The target is an SRPBCC domain-containing protein from Brevundimonas.

Target sequence: MAIRIEHRIGVAATTERVWEIIADLERWGEWNPLHPEASGRIAIGGTLDLVERLDGEPDRRAQVRVPDWTPETQLIWDDKRGFMARSRRYFELEPLGEGAGCVLANGEIFEGWRGEDWAAARRRKLRAAYEAVNEAIKARAES

Starting binder sequence: SMSEAAREKLIRLLRLHLFEAEAEYRELVARAEENGDDSEAAKREIREGEEIIASIRRKLREAEAQ

Predicted complex (target, then binder):
């Protein structure tokens, strides 16, 4: 059993352009309201070091693992939040064809009954955070 | 007092959570040993697992004693 929380947005830019923004971890602090600090390497089996800033919560430092990625299409990372609390975060891009831009999906799947309880109590806050990230990427990509 | 149906449902839930927690605990300890991971993060999660399992066992004893 799992809880998925996601926001999707249309971006008037190519998947390549949006991917350049997502993959540049060192610059996340310039635009990303959810992850003001990020570093690491996007590689299968690699790790990322992130700060998670969620409204009304203390900032959380996390080391997360990248199980898979595909340039211009998908970035995934696994976050072991604690005992019985794990999640998989993702960005996904889908081209709309013929220069119409792309759809950017941004979300997280929470597993383990403690992780699911945590997410359920914060569903609106988490969705708002993913929306804010998507809007920031859109603004940067279309500028 | 809690109804018998509600008590039986609680006991089923606690047993399910205990089974899942014990399975994750065994994997957590095994992975830490396999990787030689004695970091503070690993130790903290192991302690948290022990505390959660103990709490579930206590709640289960209380529910079964009614």
């Amino acid at each position: 059993m799992a809880i998925r929380i996601e926001h999707r947005i249309g971006v008037a830019a190519t998947t390549e352009r949006v991917w350049e923004i997502i993959a540049d971890l060192e610059r996340w602090g310039e635009w990303n309201p959810l992850h003001p600090e990020a570093s690491g390497r996007i590689a299968i089996g690699g790790t990322l070091d992130l700060v998670e800033r969620l409204d009304g919560e203390p900032d959380r430092r996390a080391q997360v693992r990248v199980p898979d990625w595909t340039p211009e299409t998908q970035l995934i990372w696994d976050d072991k939040r604690g005992f019985m609390a794990r999640s998989r975060r993702y960005f996904e891009l889908e081209p709309l064809g013929e220069g119409a831009g792309c759809v950017l999906a941004n979300g997280e799947i929470f597993e383990g009954w403690r992780g699911e309880d945590w997410a359920a109590a914060r569903r609106r806050k988490l969705r708002a955070a993913y929306e804010a990230v998507n809007e920031a990427i859109k603004a940067r990509a279309e500028s | 007092s809690m109804s018998e149906a509600a008590r039986e449902k609680l006991i089923r839930l606690l047993r399910l959570h205990l089974f899942e927690a014990e399975a994750e605990y065994r994997e957590l300890v095994a992975r830490a040993e396999e990787n030689g991971d004695d970091s503070e993060a690993a130790k903290r999660e192991i302690r948290e697992g022990e505390e959660i399992i103990a709490s579930i066992r206590r709640k289960l004893r209380e529910a079964e004693a009614q």

All structures and changes in binding described here were predicted by computation, and none was confirmed by measurement.

## Trial 1: I52T

With I52T, the binder likely ranked above the starting design. Position 52, on the binder's second helix, lay against the target's Phe83, Trp113 and Arg114, and threonine kept all three contacts. A smaller, more polar side chain may suit a spot where aromatic rings meet a charged arginine. Elsewhere, binder Lys59 gained contact with Trp113, while Ala21 left Phe83 and Glu24 lost its polar bonds to the target. This variant became the running best.

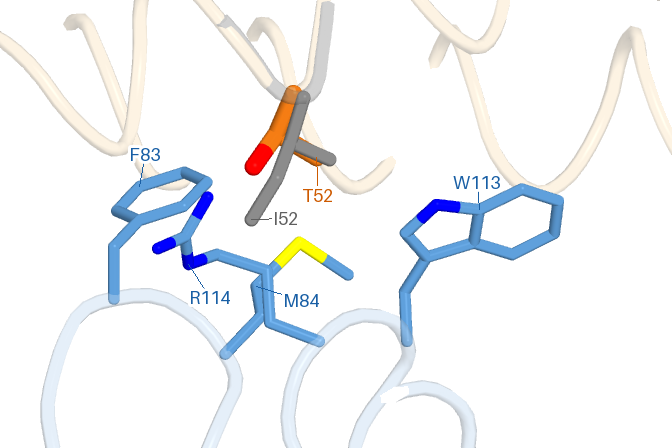
I52T near target Phe83, Trp113 and Arg114, with the old binder laid onto the new pose, the old side chain gray, the new one orange and target residues blue. The close-ups each come from a single predicted structure, whose polar contacts are dashed; the text counts only contacts that most of the models share.

## Trial 2: E24M and E48W

Together, E24M and E48W were predicted to destabilize the complex greatly. Binder Glu24 had rested against target Phe83 and Met84, while Glu48 had formed a hydrogen bond to the Phe83 backbone and a salt bridge with Arg114. The variant adopted a different pose, with Met24 against the target's Ala43, Ile44 and Trp69, and Trp48 against its Arg65. Losing the Glu48 bonds may have released the original site, though the two effects could not be separated. Neither mutation was kept.

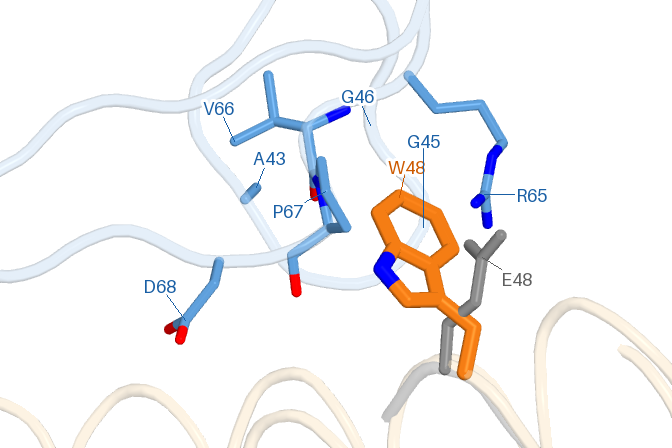
E48W near target Arg65, Val66 and Pro67, with the old binder laid onto the new pose.

## Trial 3: E45D and I56L

Predicted binding by the E45D and I56L variant fell far behind that of the running best. On the binder's second helix, Asp45 retained the salt bridge with target Lys80 but, being one carbon shorter than glutamate, no longer touched Gly82 or Phe83. Leu56 met target Trp113 as isoleucine had. The shortened reach at 45 was a plausible cause, although this trial did not isolate it. The pair was dropped.

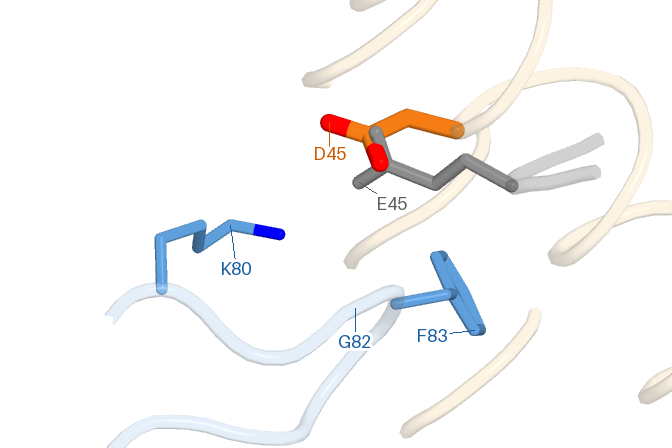
E45D beside target Lys80, Gly82 and Phe83.

## Trial 4: N35D and A41E

Carrying N35D and A41E, the binder likely ranked alongside the running best. Neither position made steady contact with the target before or after, so the added negative charges apparently had no partner. The mutations were not carried forward.

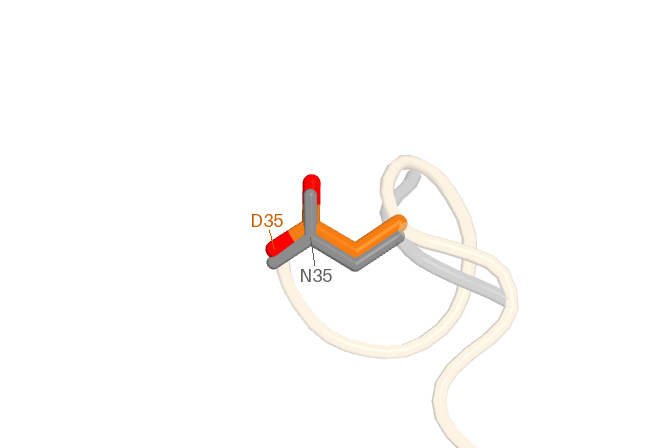
N35D, with no target residue close enough to be drawn.

## Trial 5: E48Y and T52L

The computed effect of E48Y with T52L was a severe destabilization of the complex. No reliable pose emerged, so the new contacts were unknown. Tyrosine removed the charge that binder Glu48 had paired with target Arg114, and leucine added bulk one helical turn away, beside Phe83 and Trp113. Either could have contributed, and both were discarded.

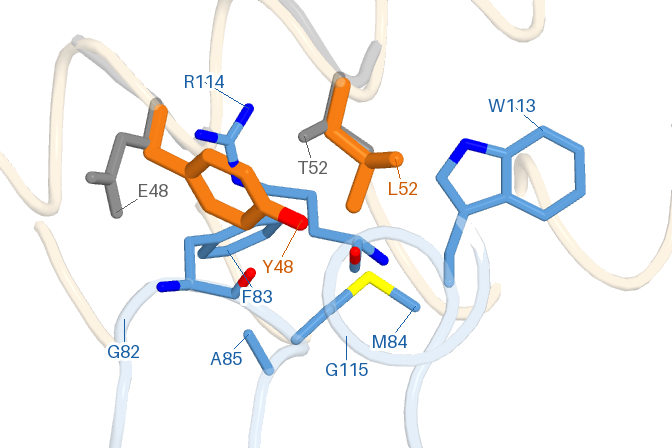
E48Y and T52L near target Phe83, Trp113 and Arg114, with the variant laid onto the earlier design's pose.

## Trial 6: H17R

Modelled binding by the H17R variant surpassed that of the running best. His17, on the binder's first helix, had lain against target Trp113. Arginine preserved that contact and added a salt bridge with target Asp117, probably because it is long enough to lie along the ring and still deliver a positive charge. Binder Ala21 also regained Phe83, while Lys59 left Trp113. H17R joined I52T in the running best.

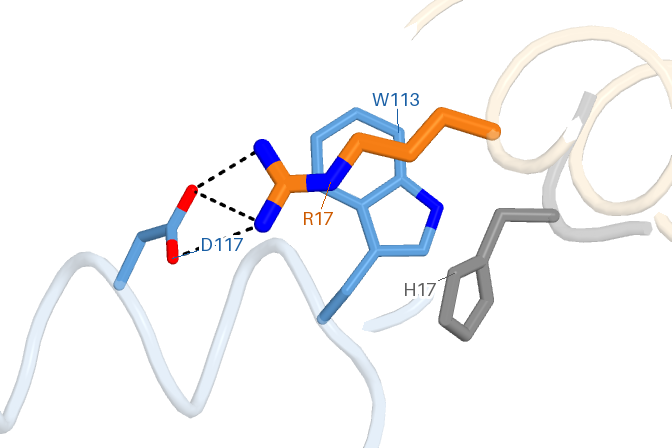
H17R beside target Trp113 and Asp117.

## Trial 7: R17E

R17E likely placed the binder below the running best. Glutamate still touched target Trp113, but it lost the salt bridge and brought a like charge toward Asp117. New contacts elsewhere, including binder Leu14 and Lys59 against Trp113, apparently did not compensate. Arg17 stayed.

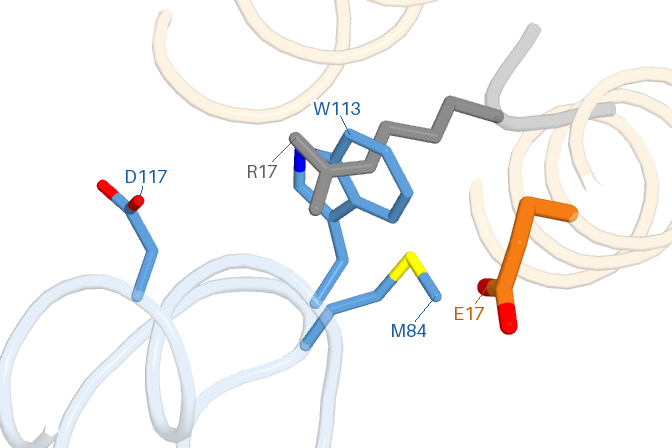
R17E with target Met84, Trp113 and Asp117.

## Trial 8: E48A

E48A was predicted to leave the complex far less stable. Alanine could supply neither the hydrogen bond to the target's Phe83 backbone nor the salt bridge with Arg114, and the binder had no dependable pose. As a lone mutation, it suggested that Glu48 anchored the interface, consistent with the earlier pairs that replaced it. Glu48 was retained.

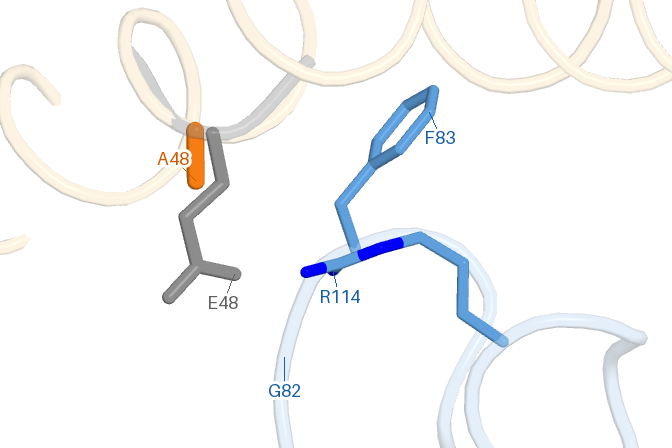
E48A near target Gly82, Phe83 and Arg114, with the variant laid onto the earlier design's pose.

## Trial 9: T52L

Expected binding by the T52L variant trailed that of the running best. Leucine touched the same target residues, Phe83, Trp113 and Arg114, but lacked the hydroxyl through which Thr52 hydrogen-bonded to Arg114 in the running best. That loss, or a poorer fit, may explain the drop. Because the pose survived, E48Y looked the likelier main cause in trial 5. Thr52 remained.

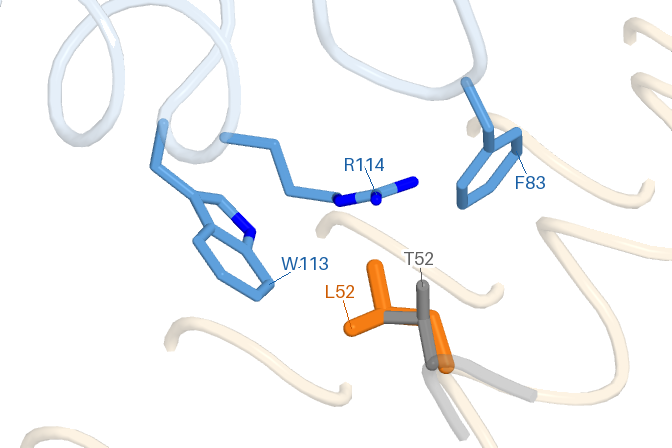
T52L among target Phe83, Trp113 and Arg114.

## Trial 10: E20N

With E20N, the binder likely ranked far below the running best. Glu20, on the binder's first helix, only grazed target Met84 and Trp113, and the shorter, neutral asparagine kept just a faint contact with Met84. So small a change in contacts did not explain so large a loss. The mutation was rejected.

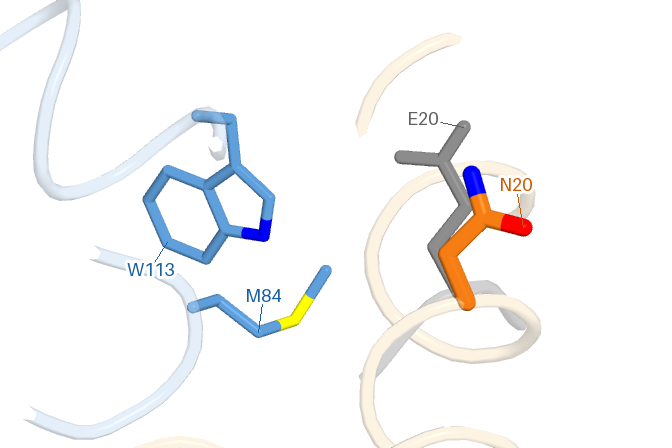
E20N near target Met84 and Trp113.

## Trial 11: T52F

T52F left the predicted stability of the complex about the same. Phenylalanine kept the contacts with target Phe83, Trp113 and Arg114 but gave up the hydrogen bond to Arg114. Binder Ala21 and Ile56 lost their contacts, while Glu20 moved against Trp113 and hydrogen-bonded to it. That gain, or a ring's ability to stack with aromatic and arginine side chains, may have offset the losses in a way leucine could not. The running best kept Thr52.

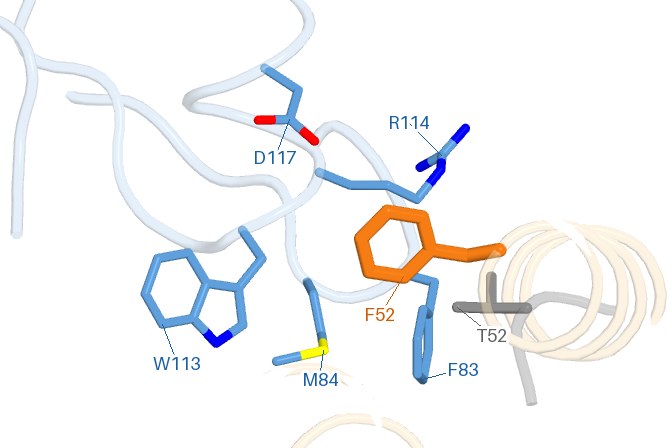
T52F among target Phe83, Trp113, Arg114 and Asp117.

## Trial 12: R17M and E34D

Computed binding by the R17M and E34D variant fell short of the running best. Methionine maintained the contact with target Trp113 but had no charge to pair with Asp117. Binder position 34 made no steady target contact as either residue, so the missing salt bridge was the more probable cause. Neither mutation was adopted.

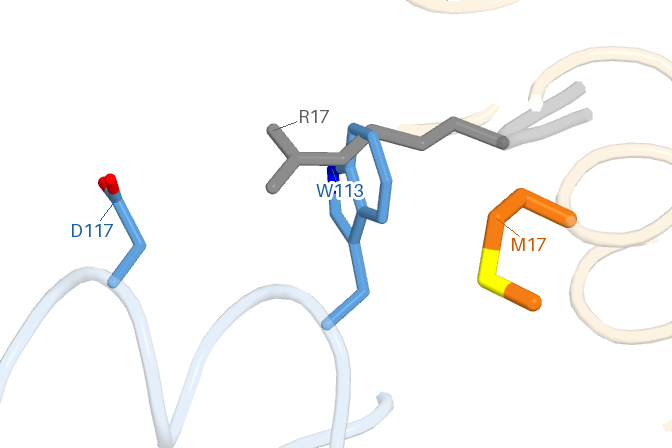
R17M beside target Trp113 and Asp117.

## Trial 13: E20R

The E20R binder likely ranked far beneath the running best. Arginine brushed target Met84 and lost the light touch on Trp113. Again the contacts explained little, although both replacements so far had removed the negative charge at binder position 20. Glu20 stayed.

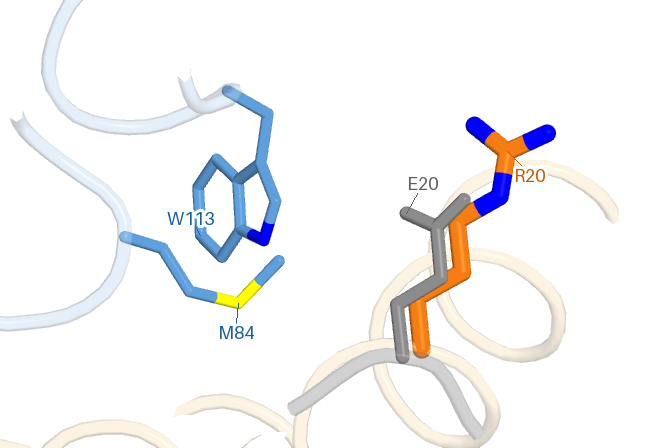
E20R near target Met84 and Trp113.

## Trial 14: A21S and I56L

A21S and I56L together were predicted to stabilize the complex. On the binder's first helix, Ser21 kept alanine's contact with target Phe83 and added a hydrogen bond to Trp113, whose ring NH can pair with a hydroxyl. Leu56 simply preserved the contact with Trp113. The new bond offered a plausible explanation, but neither mutation was tested alone. Both entered the running best, and the presence of I56L here made E45D the stronger suspect in trial 3.

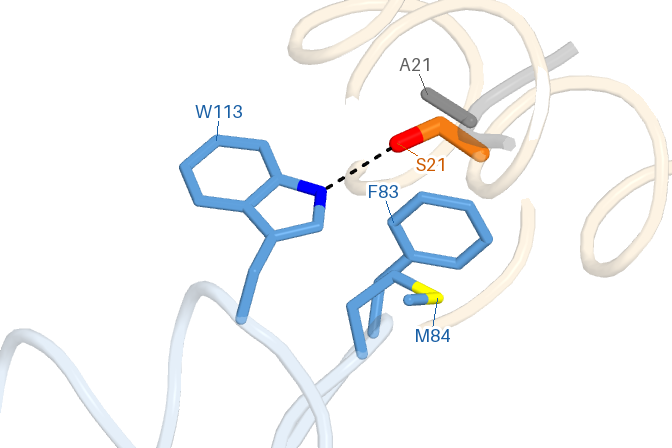
A21S beside target Phe83, Met84 and Trp113.

## Trial 15: A41D

Predicted binding by the A41D variant resembled that of the running best. Like glutamate earlier, aspartate at this position on the binder's second helix found no steady partner on the target. Ala41 was left in place.

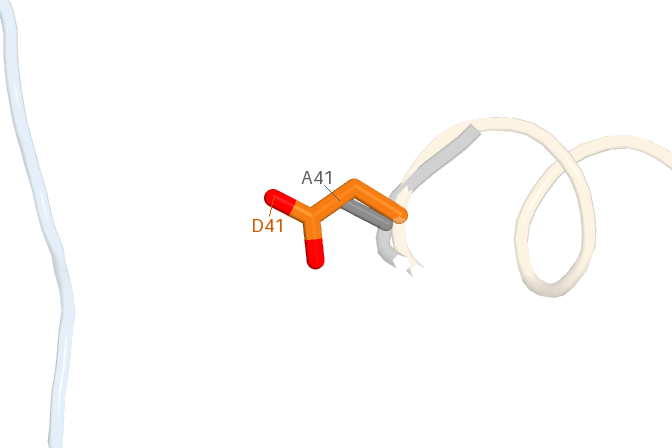
A41D, with no target residue near enough to be drawn.

## Trial 16: E20L

With E20L, the binder likely dropped far below the running best. Leucine might seem a natural neighbor for target Met84 and Trp113, yet no trustworthy pose was found. Neutral polar, positive and hydrophobic replacements had now all fared badly, suggesting a role for the carboxylate that its sparse contacts did not reveal. Glu20 was kept.

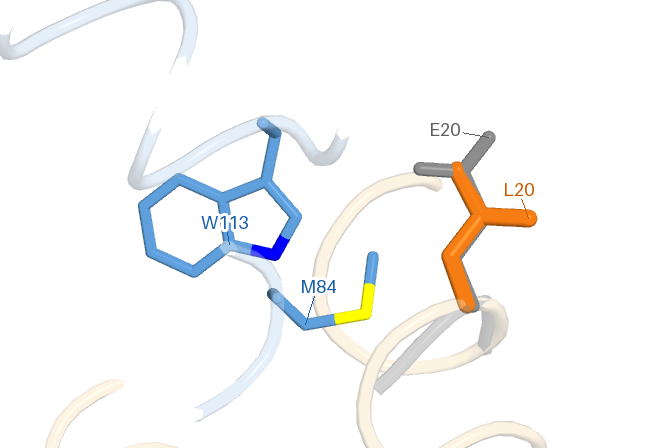
E20L near target Met84 and Trp113, with the variant laid onto the earlier design's pose.

## Trial 17: R17K

In the model, R17K left the stability of the complex essentially unchanged. Lysine reproduced both the contact with target Trp113 and the salt bridge with Asp117. This suggested that the position needed a long, positive side chain rather than arginine specifically. Arg17 was retained.

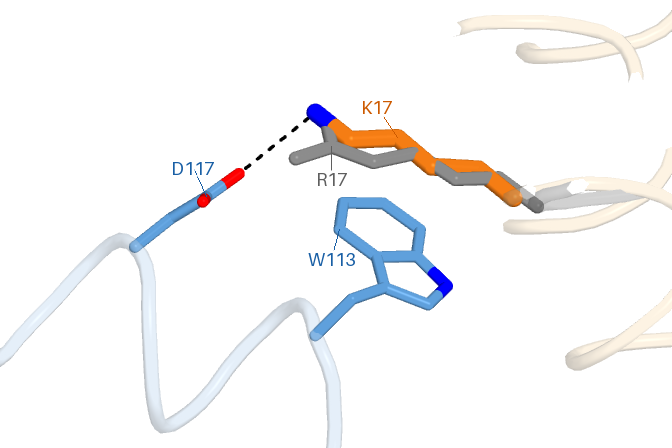
R17K beside target Trp113 and Asp117.

## What the target wants

The best design overall came from trial 14 and carried H17R, A21S, I52T and I56L. It was predicted to bind far better than the starting design, with a confidently modelled interface.

Final binder sequence: SMSEAAREKLIRLLRLRLFESEAEYRELVARAEENGDDSEAAKREIREGEETIASLRRKLREAEAQ

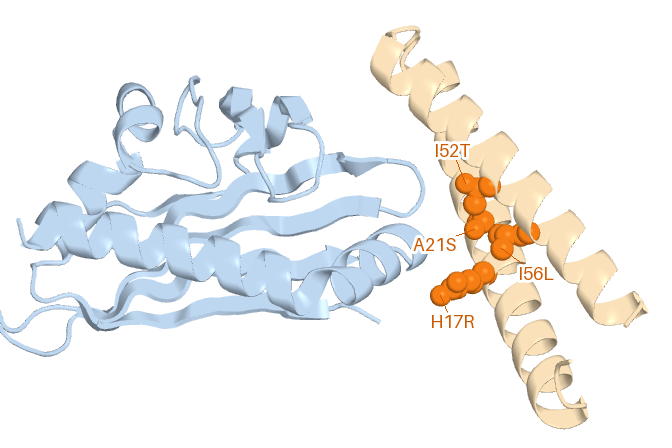
The whole final complex, with the target pale blue, the binder pale orange and the side chains that differ from the start as orange spheres.

The predictions favored two helices that covered the target's loop residue Phe83 and helical Trp113, with complementary charges around them. Binder Glu24, Tyr25 and Leu28 lay against Phe83, and either isoleucine or leucine at 56 reached Trp113. Serine at 21, adopted together with Leu56, touched Phe83 and hydrogen-bonded to Trp113. At 52, threonine was favored over isoleucine and leucine, and phenylalanine did about as well.

For the charges, the predictions favored arginine or lysine at binder position 17, facing target Asp117, and glutamate at 48, engaging Arg114 and the Phe83 backbone. Glutamates at 24 and 45 paired with target Lys80, though each was changed only alongside another mutation. Glutamate was also strongly preferred at 20, despite its slight contacts.

The changes to avoid, by these predictions, were replacing Glu20 or Glu48, putting a neutral or negative residue at 17, and probably shortening Glu45. Adding negative charge away from the interface, at 35 or 41, brought no predicted benefit.